Designing a nanobody against the bacterial protease Prp

The target is the bacterial ribosomal processing cysteine protease Prp: MLEIRILDKKDAICVRAEGHTGYAEEGKDIVCAGVSALLQTLLMWLAEEYGDRLEVEKRKGFLQVTFPAEEKSRFVFSVFLKGLREIERIYSKHLDIKEVKNDV

The starting nanobody, numbered sequentially along its chain like the target: QVQLQESGGGLVQAGGSLRLSCAASGTTISRNLAGWYRQAPGKEREFVATISYLGRINYADSVKGRFTISRDNAKNTVYLQMNSLKPEDTAVYYCAVLDLNIHFGSEKAYYWGQGTQVTVSS

Predicted complex (target, then binder):
């Protein structure tokens, strides 16, 4: 199971991905490949747009990205979230996405 | 292993120029977010400049118009040309790379060089 947690704060959005999709072995897991392509593209766009204002933490089975929340970043993120939600809908045993709008 | 090696620091009089270099191995500068940060004694590390994989450049306000970041992809090297240097620019300058590869790179987000001292005398 890969868990994606999205914290929508006043001035920032934090996206945390933890675990593994576990659909198939490494190199053959099409669920992992689809999620990875979406997250990879989002990260590249965020790095280009925000530079030093982007925060990233990654380690084995863990990725956390924090970026400024504004009209443009929310719009772009919504496009990637649609793709992630469609993967979750089809492969619900392998991907779980939770959005939290109010966070302490 | 990712290694970043800064060079080009030194002592220079105010108004002078220096060019810093950062040679990278174990990562590809042109596919990541590369940049320069600096830390003066007793202060927090601060942002100086970044260059993105598509070539977008950002500068801290304090160095705009005086500093120029660039890269040479064939040499896997990022540069900082520092002109019109001021005593306030005195710091250890660090090269940094944010590894954007979530599956094909290392398991670490940020890589830092050991730093190169820049001292600007009045």
């Amino acid at each position: 199971m890969l868990e994606i947690r999205i914290l929508d704060k006043k001035d920032a959005i934090c996206v945390r991905a933890e675990g593994h999709t576990g659909y198939a072995e490494e190199g053959k897991d099409i669920v992992c490949a689809g999620v990875s392509a979406l997250l990879q593209t989002l990260l590249m766009w965020l790095a280009e747009e925000y530079g030093d204002r982007l925060e990233v933490e990654k380690r084995k089975g863990f990725l956390q990205v924090t970026f400024p929340a504004e009209e443009k970043s929310r719009f772009v993120f919504s496009v990637f979230l649609k793709g992630l939600r469609e993967i979750e809908r089809i492969y619900s045993k392998h991907l779980d996405i939770k959005e939290v709008k109010n966070d302490v | 292993q990712v290694q970043l090696q800064e060079s080009g620091g030194g002592l220079v009089q105010a108004g002078g120029s220096l060019r810093l270099s950062c040679a990278a191995s174990g990562t590809t500068i042109s596919r990541n977010l590369a940049g320069w940060y600096r830390q003066a004694p007793g202060k927090e590390r601060e942002f100086v400049a970044t260059i993105s994989y598509l070539g977008r450049i950002n500068y801290a306000d304090s160095v705009k118009g005086r500093f120029t970041i660039s890269r040479d992809n064939a040499k896997n090297t990022v540069y900082l040309q520092m002109n019109s240097l001021k005593p306030e620019d005195t710091a250890v300058y660090y090269c940094a790379v944010l590894d954007l590869n979530i599956h094909f790179g290392s398991e670490k987000a940020y890589y830092w060089g050991q730093g190169t001292q820049v001292t600007v005398s009045s």

All structures here are models of the two proteins together, and every binding outcome is a prediction rather than a measurement.

1. L100P, in CDR3 of the starting design, is computed to be strongly unfavorable. In the template, the best design so far, Leu100 rests against target Leu43 and Ala47, and its backbone hydrogen-bonds to target Gln40. The candidate yields no reliable complex. Proline lacks an amide hydrogen and restricts the backbone, which may disrupt this loop's fit.

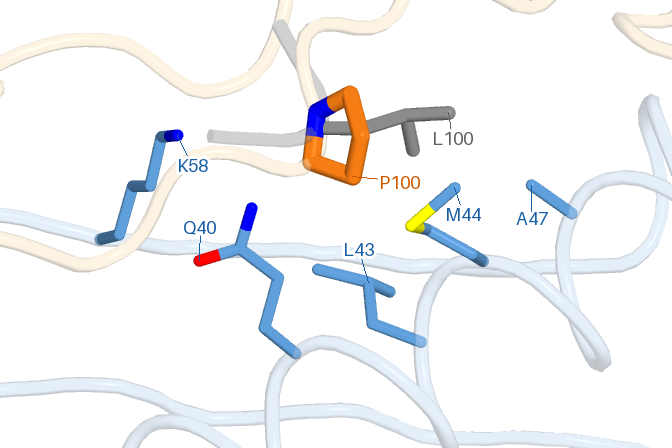
L100P near target Gln40, Leu43, Met44, Ala47 and Lys58, with the old side chain gray, the new one orange and target residues blue. Dashes in these pictures mark polar contacts in a single prediction; the discussion ignores those that don't recur across predictions.

2. R56K in CDR2, with N101R, H103P and S106D in CDR3, gives a much poorer predicted binder. The template's Arg56 forms a salt bridge with target Glu49, Asn101 bonds through its backbone to target Lys58, and His103 hydrogen-bonds to target Ser36. Its Ser106 only grazes that lysine. The candidate cannot be placed confidently, and no single substitution can be blamed.

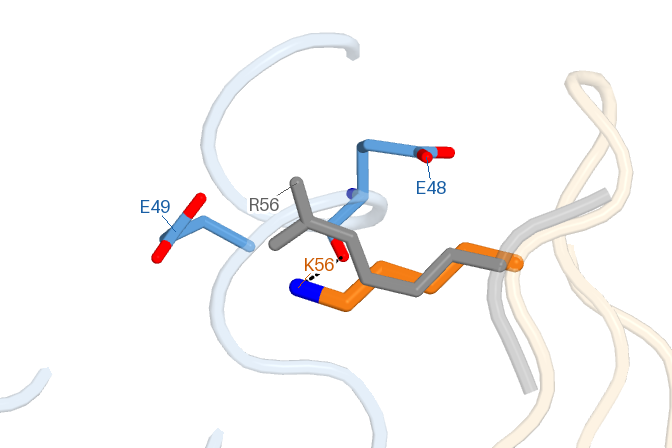
R56K beside target Glu48 and Glu49.

3. Together, S52D and Y53N in CDR2 and D99Y and H103R in CDR3 are computed to be highly unfavorable. No dependable pose emerges. The template's Ser52 hydrogen-bonds to target Glu48, which an aspartate might repel, and its Asp99 pairs with target Lys58 through a charge that tyrosine lacks. The contacts of Tyr53 with target Met44 and His103 with target Ser36 are also at stake, so the cause is unresolved.

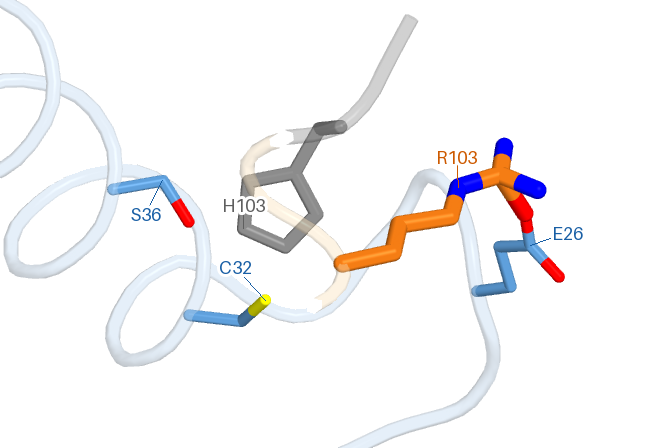
H103R with target Glu26, Cys32 and Ser36.

4. D99W alone makes a far poorer predicted binder. The template's Asp99 holds target Lys58 by a salt bridge, a backbone hydrogen bond and packing, whereas tryptophan keeps no stable contact. A small acidic side chain appears to suit this spot much better than a bulky neutral ring.

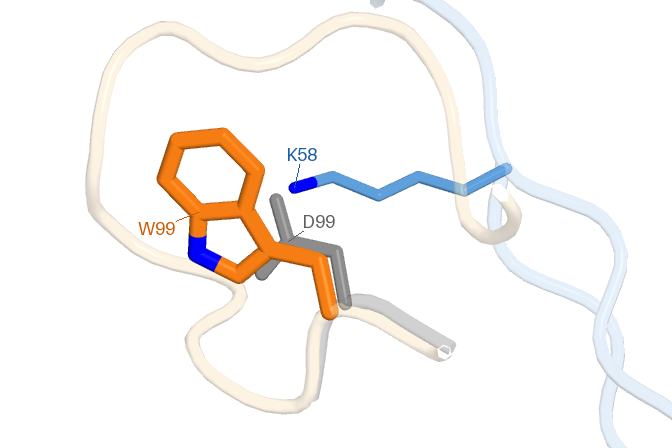
D99W next to target Lys58.

5. N58F, in CDR2, is computed to be favorable. Asparagine has no lasting contact, but phenylalanine lies against target Glu49, Tyr50 and Gly51, where a helix ends. The broad ring probably covers surface that was previously unused, outweighing the loss of packing between binder Arg56 and target Glu48. This candidate becomes the template.

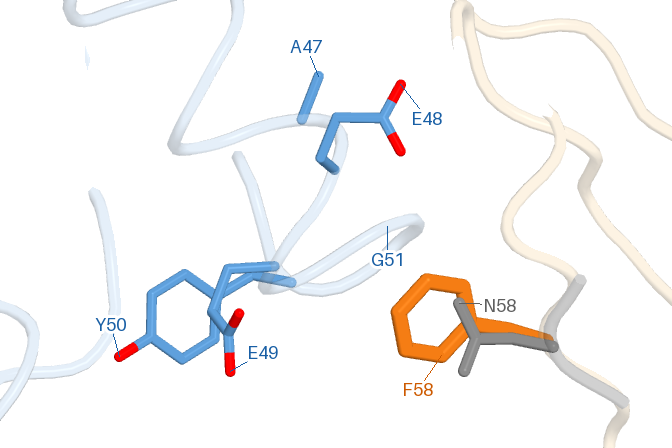
N58F alongside target residues Ala47 through Gly51.

6. With K108R in CDR3, predicted binding is essentially unchanged. Both side chains are long and positive, and both merely brush target Lys58, so little is exchanged. The template keeps its lysine.

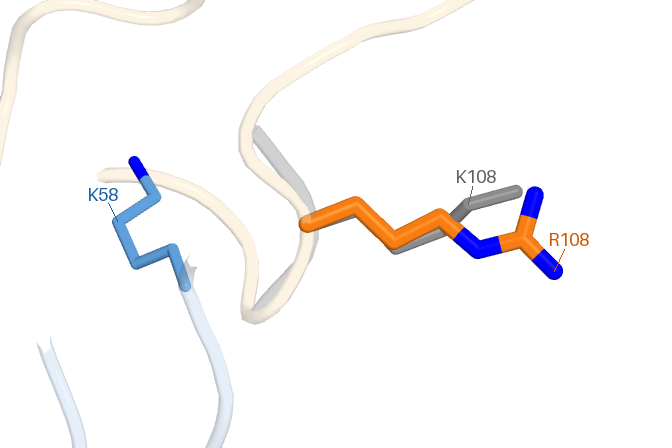
K108R near target Lys58.

7. Combining R31F in CDR1, T50N in CDR2, and D99N and E107L in CDR3 produces a much poorer predicted binder. Binder position 31 still has no stable contact, and position 50 stays marginal. Asn99 loses the salt bridge and backbone bond to target Lys58, Leu107 gives up packing on target Lys60, and binder Tyr110 loses its bond to the backbone of target Val56. The missing charge at 99 is a plausible cause, consistent with D99W, but is not isolated here.

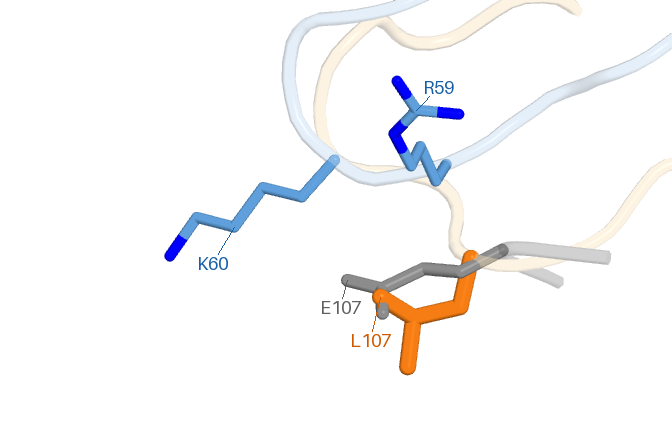
E107L beside target Arg59 and Lys60.

8. E107G is computed to be about neutral. Removing this CDR3 side chain ends its packing against target Lys60, and binder His103 no longer packs against target Ser36. The glutamate thus seems dispensable despite its basic neighbors on the target. The template stays as it is.

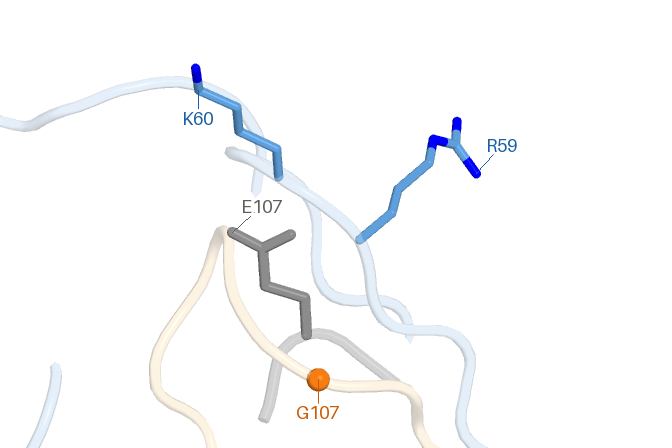
E107G with target Arg59 and Lys60.

9. The candidate carrying L33H in CDR1, S52K and L54E in CDR2, and L100V in CDR3 is a far poorer predicted binder. It has no trustworthy pose. In the template, Leu33 touches target Gly51, Ser52 and Leu54 engage target Glu48, and Leu100 meets target Leu43 and Ala47. Placing an acid next to that glutamate could be costly, but any of the substitutions may contribute.

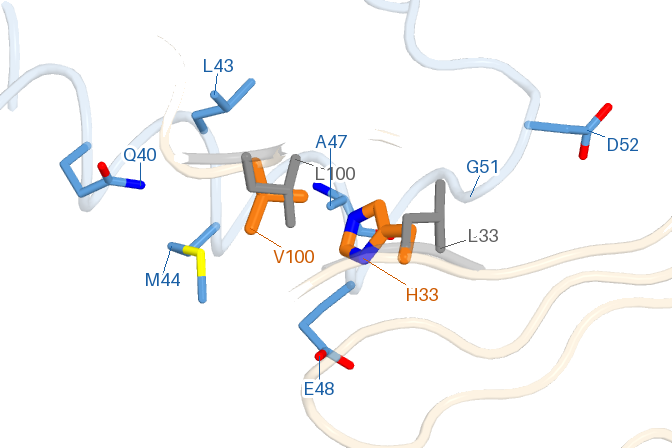
L100V and L33H, laid onto the earlier design's pose, with target Gln40, Leu43, Met44, Ala47, Glu48, Gly51 and Asp52.

10. L100R is computed to be very unfavorable. Arginine still reaches target Leu43 and Ala47 and adds Met44, but the backbone bond to target Gln40 disappears. Binder Asp99 also loses its salt bridge and backbone bond to target Lys58, although binder Ser106 gains a hydrogen bond there. A long, charged side chain on this nonpolar patch probably displaces the loop.

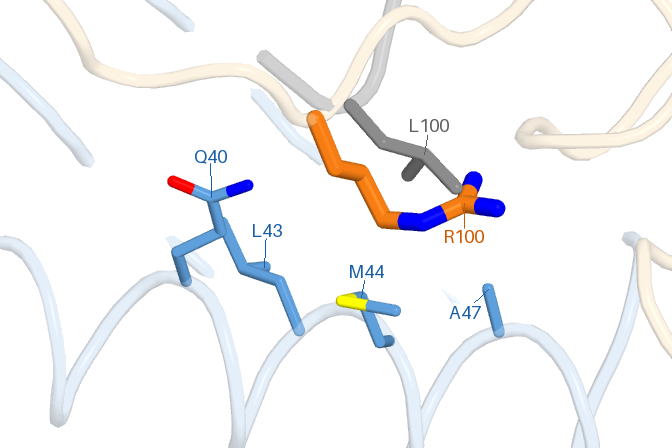
L100R against target Gln40, Leu43, Met44 and Ala47.

11. Y53R, in CDR2, yields a better predicted binder. Arginine keeps the backbone hydrogen bond to target Glu48 and gives up tyrosine's packing on target Met44, while binder Glu107 stops packing on target Lys60. These contacts do not explain the gain. Positive charge may suit the acidic target Glu48 and Glu49, though Arg53 forms no salt bridge. The substitution joins N58F in the template.

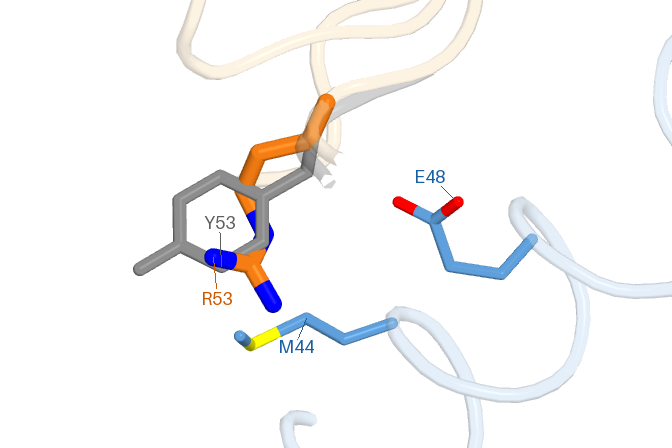
Y53R near target Met44 and Glu48.

12. I102V, in CDR3, makes no appreciable difference to predicted binding. Like isoleucine, valine nestles among target Ser36, Leu39, Gln40, Leu43 and Leu63, with a backbone hydrogen bond to that glutamine. This largely nonpolar site evidently tolerates a slightly smaller branched side chain. The template retains Ile102.

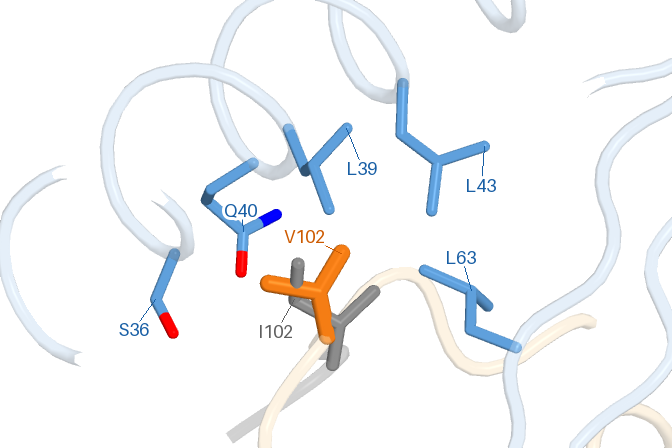
I102V among target Ser36, Leu39, Gln40, Leu43 and Leu63.

13. The set L54V, F58Y, D99E and S106F is computed to be strongly unfavorable. The template's Leu54 contacts target Glu48, its Phe58 covers the helix end, and its Asp99 and Ser106 both bond to target Lys58. The candidate has no credible pose. Most of these substitutions look conservative, but their individual costs cannot be separated.

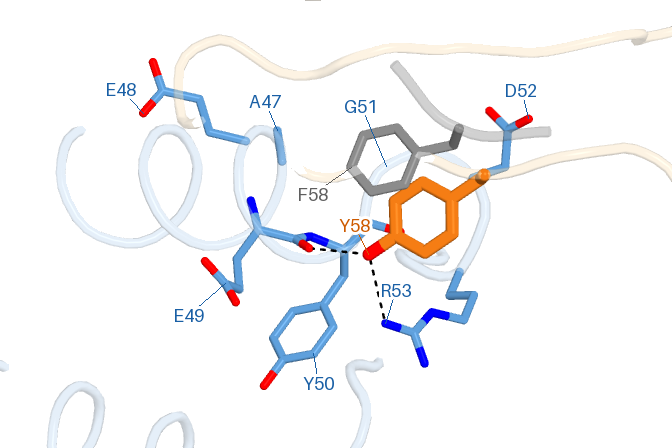
F58Y beside target residues Ala47 through Arg53.

14. A much poorer predicted binder results from S52N, L100M, N101H and Y110F together. Its placement is too uncertain to read contacts from. In the template, Ser52 bonds to target Glu48, the backbone at 100 and 101 bonds to target Gln40 and Lys58, and Tyr110 in CDR3 bonds to the backbone of target Leu54 and Val56. Phenylalanine lacks tyrosine's hydroxyl, but that is only one possible cause.

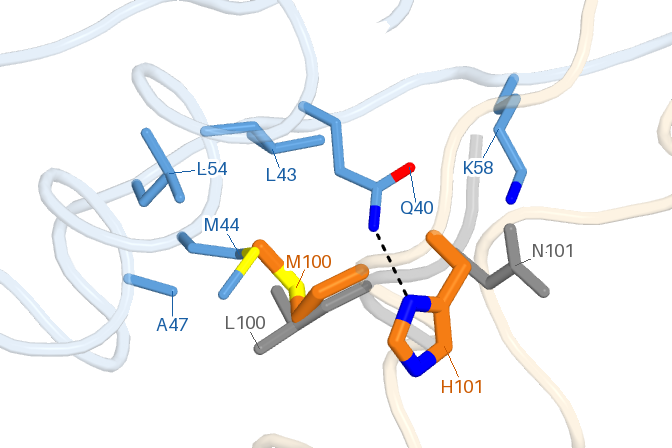
L100M and N101H with target Gln40, Leu43, Met44, Ala47, Leu54 and Lys58.

15. E107D leaves predicted binding about level. Aspartate packs against target Arg59 and Lys60, whereas the template's glutamate only skims target Lys58 and Arg59. As with E107G, contacts here seem to matter little, and the substitution is not kept.

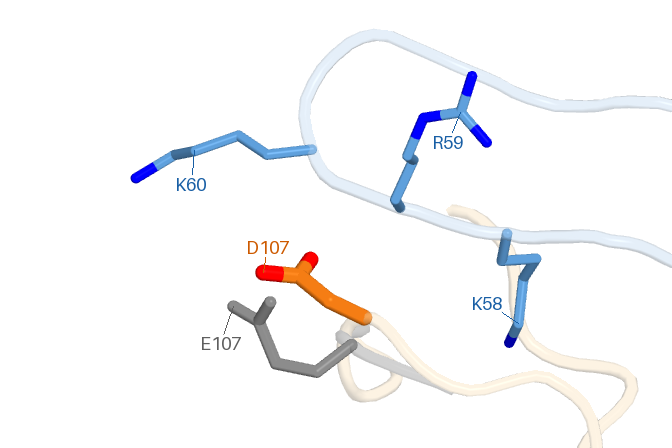
E107D near target Lys58, Arg59 and Lys60.

16. L33E, in CDR1, is computed to be highly unfavorable. Leucine sits against target Gly51, while glutamate hardly reaches that residue or target Ala47. Other contacts shift too: binder Arg53 loses its backbone bond to target Glu48, binder Leu98 leaves target Val56, and binder Leu100 trades target Leu43 for that valine. An acid is probably ill suited to a small nonpolar surface flanked by target Glu48 and Asp52.

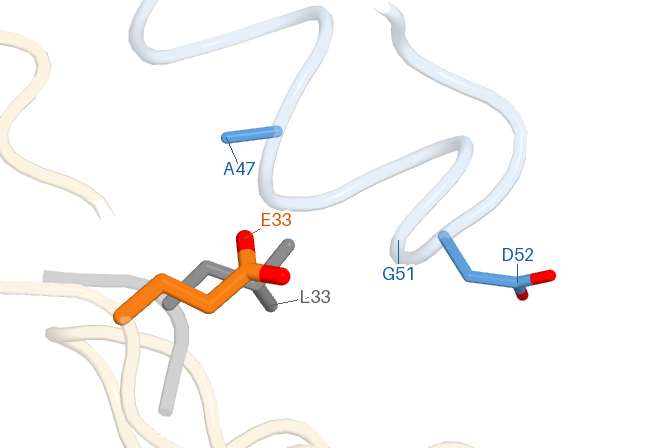
L33E with target Ala47, Gly51 and Asp52.

17. T50L in CDR2, with L98I, L100I and N101R in CDR3, gives a better predicted binder. Leu50 packs against target Asp52, which threonine scarcely reached, while Ile98 loses leucine's contact with target Val56. Ile100 keeps the backbone bond to target Gln40 and packing on Leu43, exchanging target Ala47 for Met44. Arg101 preserves the backbone bond to target Lys58. Elsewhere, binder Leu33 gains target Ala47, His103 bonds to target Ser36 and Ser106 gains a backbone bond to target Lys58, while Tyr110 loses its bonds to the target backbone. Improved nonpolar fit may help, but the credit belongs to the group, which enters the template whole.

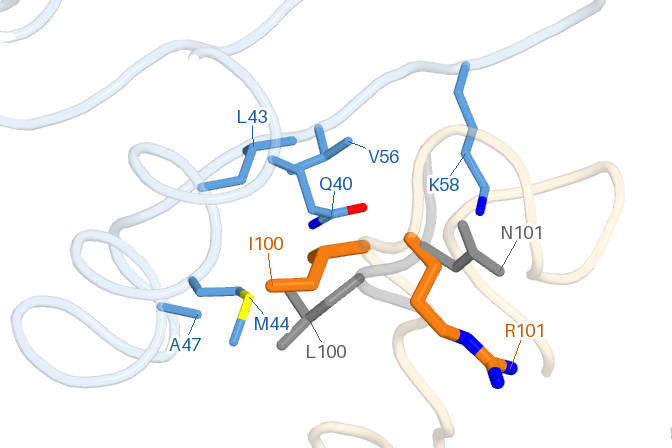
L100I and N101R with target Gln40, Leu43, Met44, Ala47, Val56 and Lys58.

18. F58M is computed to be unfavorable. Methionine retains contact with target Gly51 but not Glu49 or Tyr50, and binder Tyr110 regains a bond to the backbone of target Leu54. A flexible chain apparently covers the helix end less well than a flat ring. The template is unchanged.

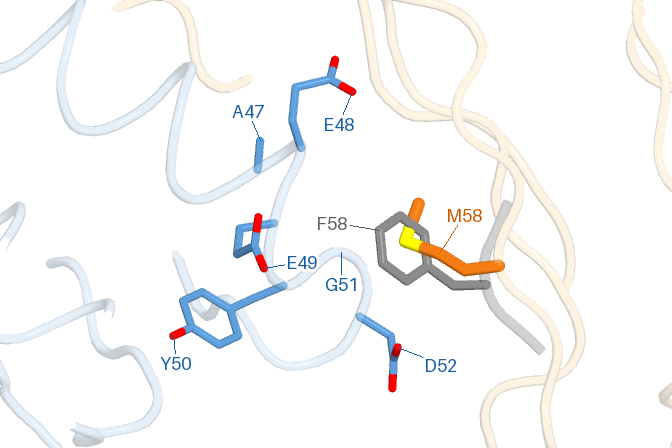
F58M alongside target residues Ala47 through Asp52.

19. F58V makes a poorer predicted binder. Valine loses the ring's packing and only grazes target Asp52. Binder Leu50 replaces Leu33 against target Gly51, and binder Arg56 packs on target Glu48, without making up the loss. Together with asparagine and methionine, this suggests the position rewards a broad aromatic face. Phe58 stays.

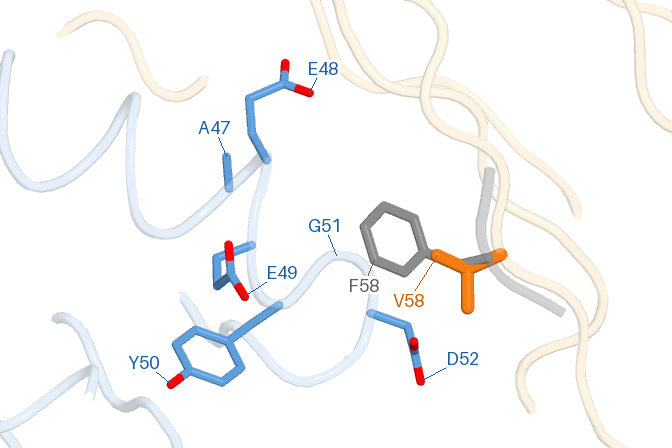
F58V beside target residues Ala47 through Asp52.

The best design overall is candidate 17, which carries T50L, Y53R, N58F, L98I, L100I and N101R. It is a far better predicted binder than the start, with a confidently modeled interface. Its sequence is: QVQLQESGGGLVQAGGSLRLSCAASGTTISRNLAGWYRQAPGKEREFVALISRLGRIFYADSVKGRFTISRDNAKNTVYLQMNSLKPEDTAVYYCAVIDIRIHFGSEKAYYWGQGTQVTVSS

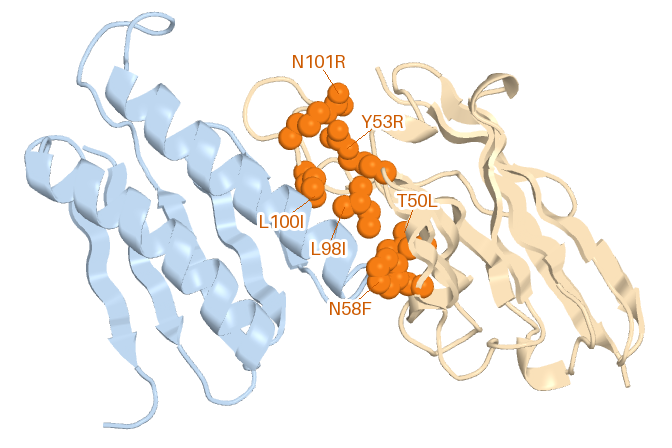
The final complex, with the target pale blue, the binder pale orange and side chains that differ from the start as orange spheres.

Against Prp, the predictions favor a CDR3 that joins nonpolar packing to backbone hydrogen bonds. Binder position 100 suits leucine or, in the final combination, isoleucine against target Leu43. Position 102 accepts isoleucine or valine among target Leu39, Leu43 and Leu63. Aspartate is favored at 99 for its salt bridge to target Lys58, which the backbone at 99, 101 and 106 also holds. Binder His103 bonds to target Ser36, though it was never varied alone.

Around the target's helix end, the predictions favor phenylalanine at binder position 58, leucine at 33 and arginine over tyrosine at 53. Binder Ser52, Leu54 and Arg56 engage target Glu48, and Phe47 and Leu50 lie against target Asp52, although their individual worth is untested. Binder positions 107 and 108 tolerate the single substitutions tried, without predicted gain.

The predictions argue against proline or arginine at binder position 100, tryptophan or probably any loss of the acid at 99, glutamate at 33, and smaller, nonaromatic side chains at 58.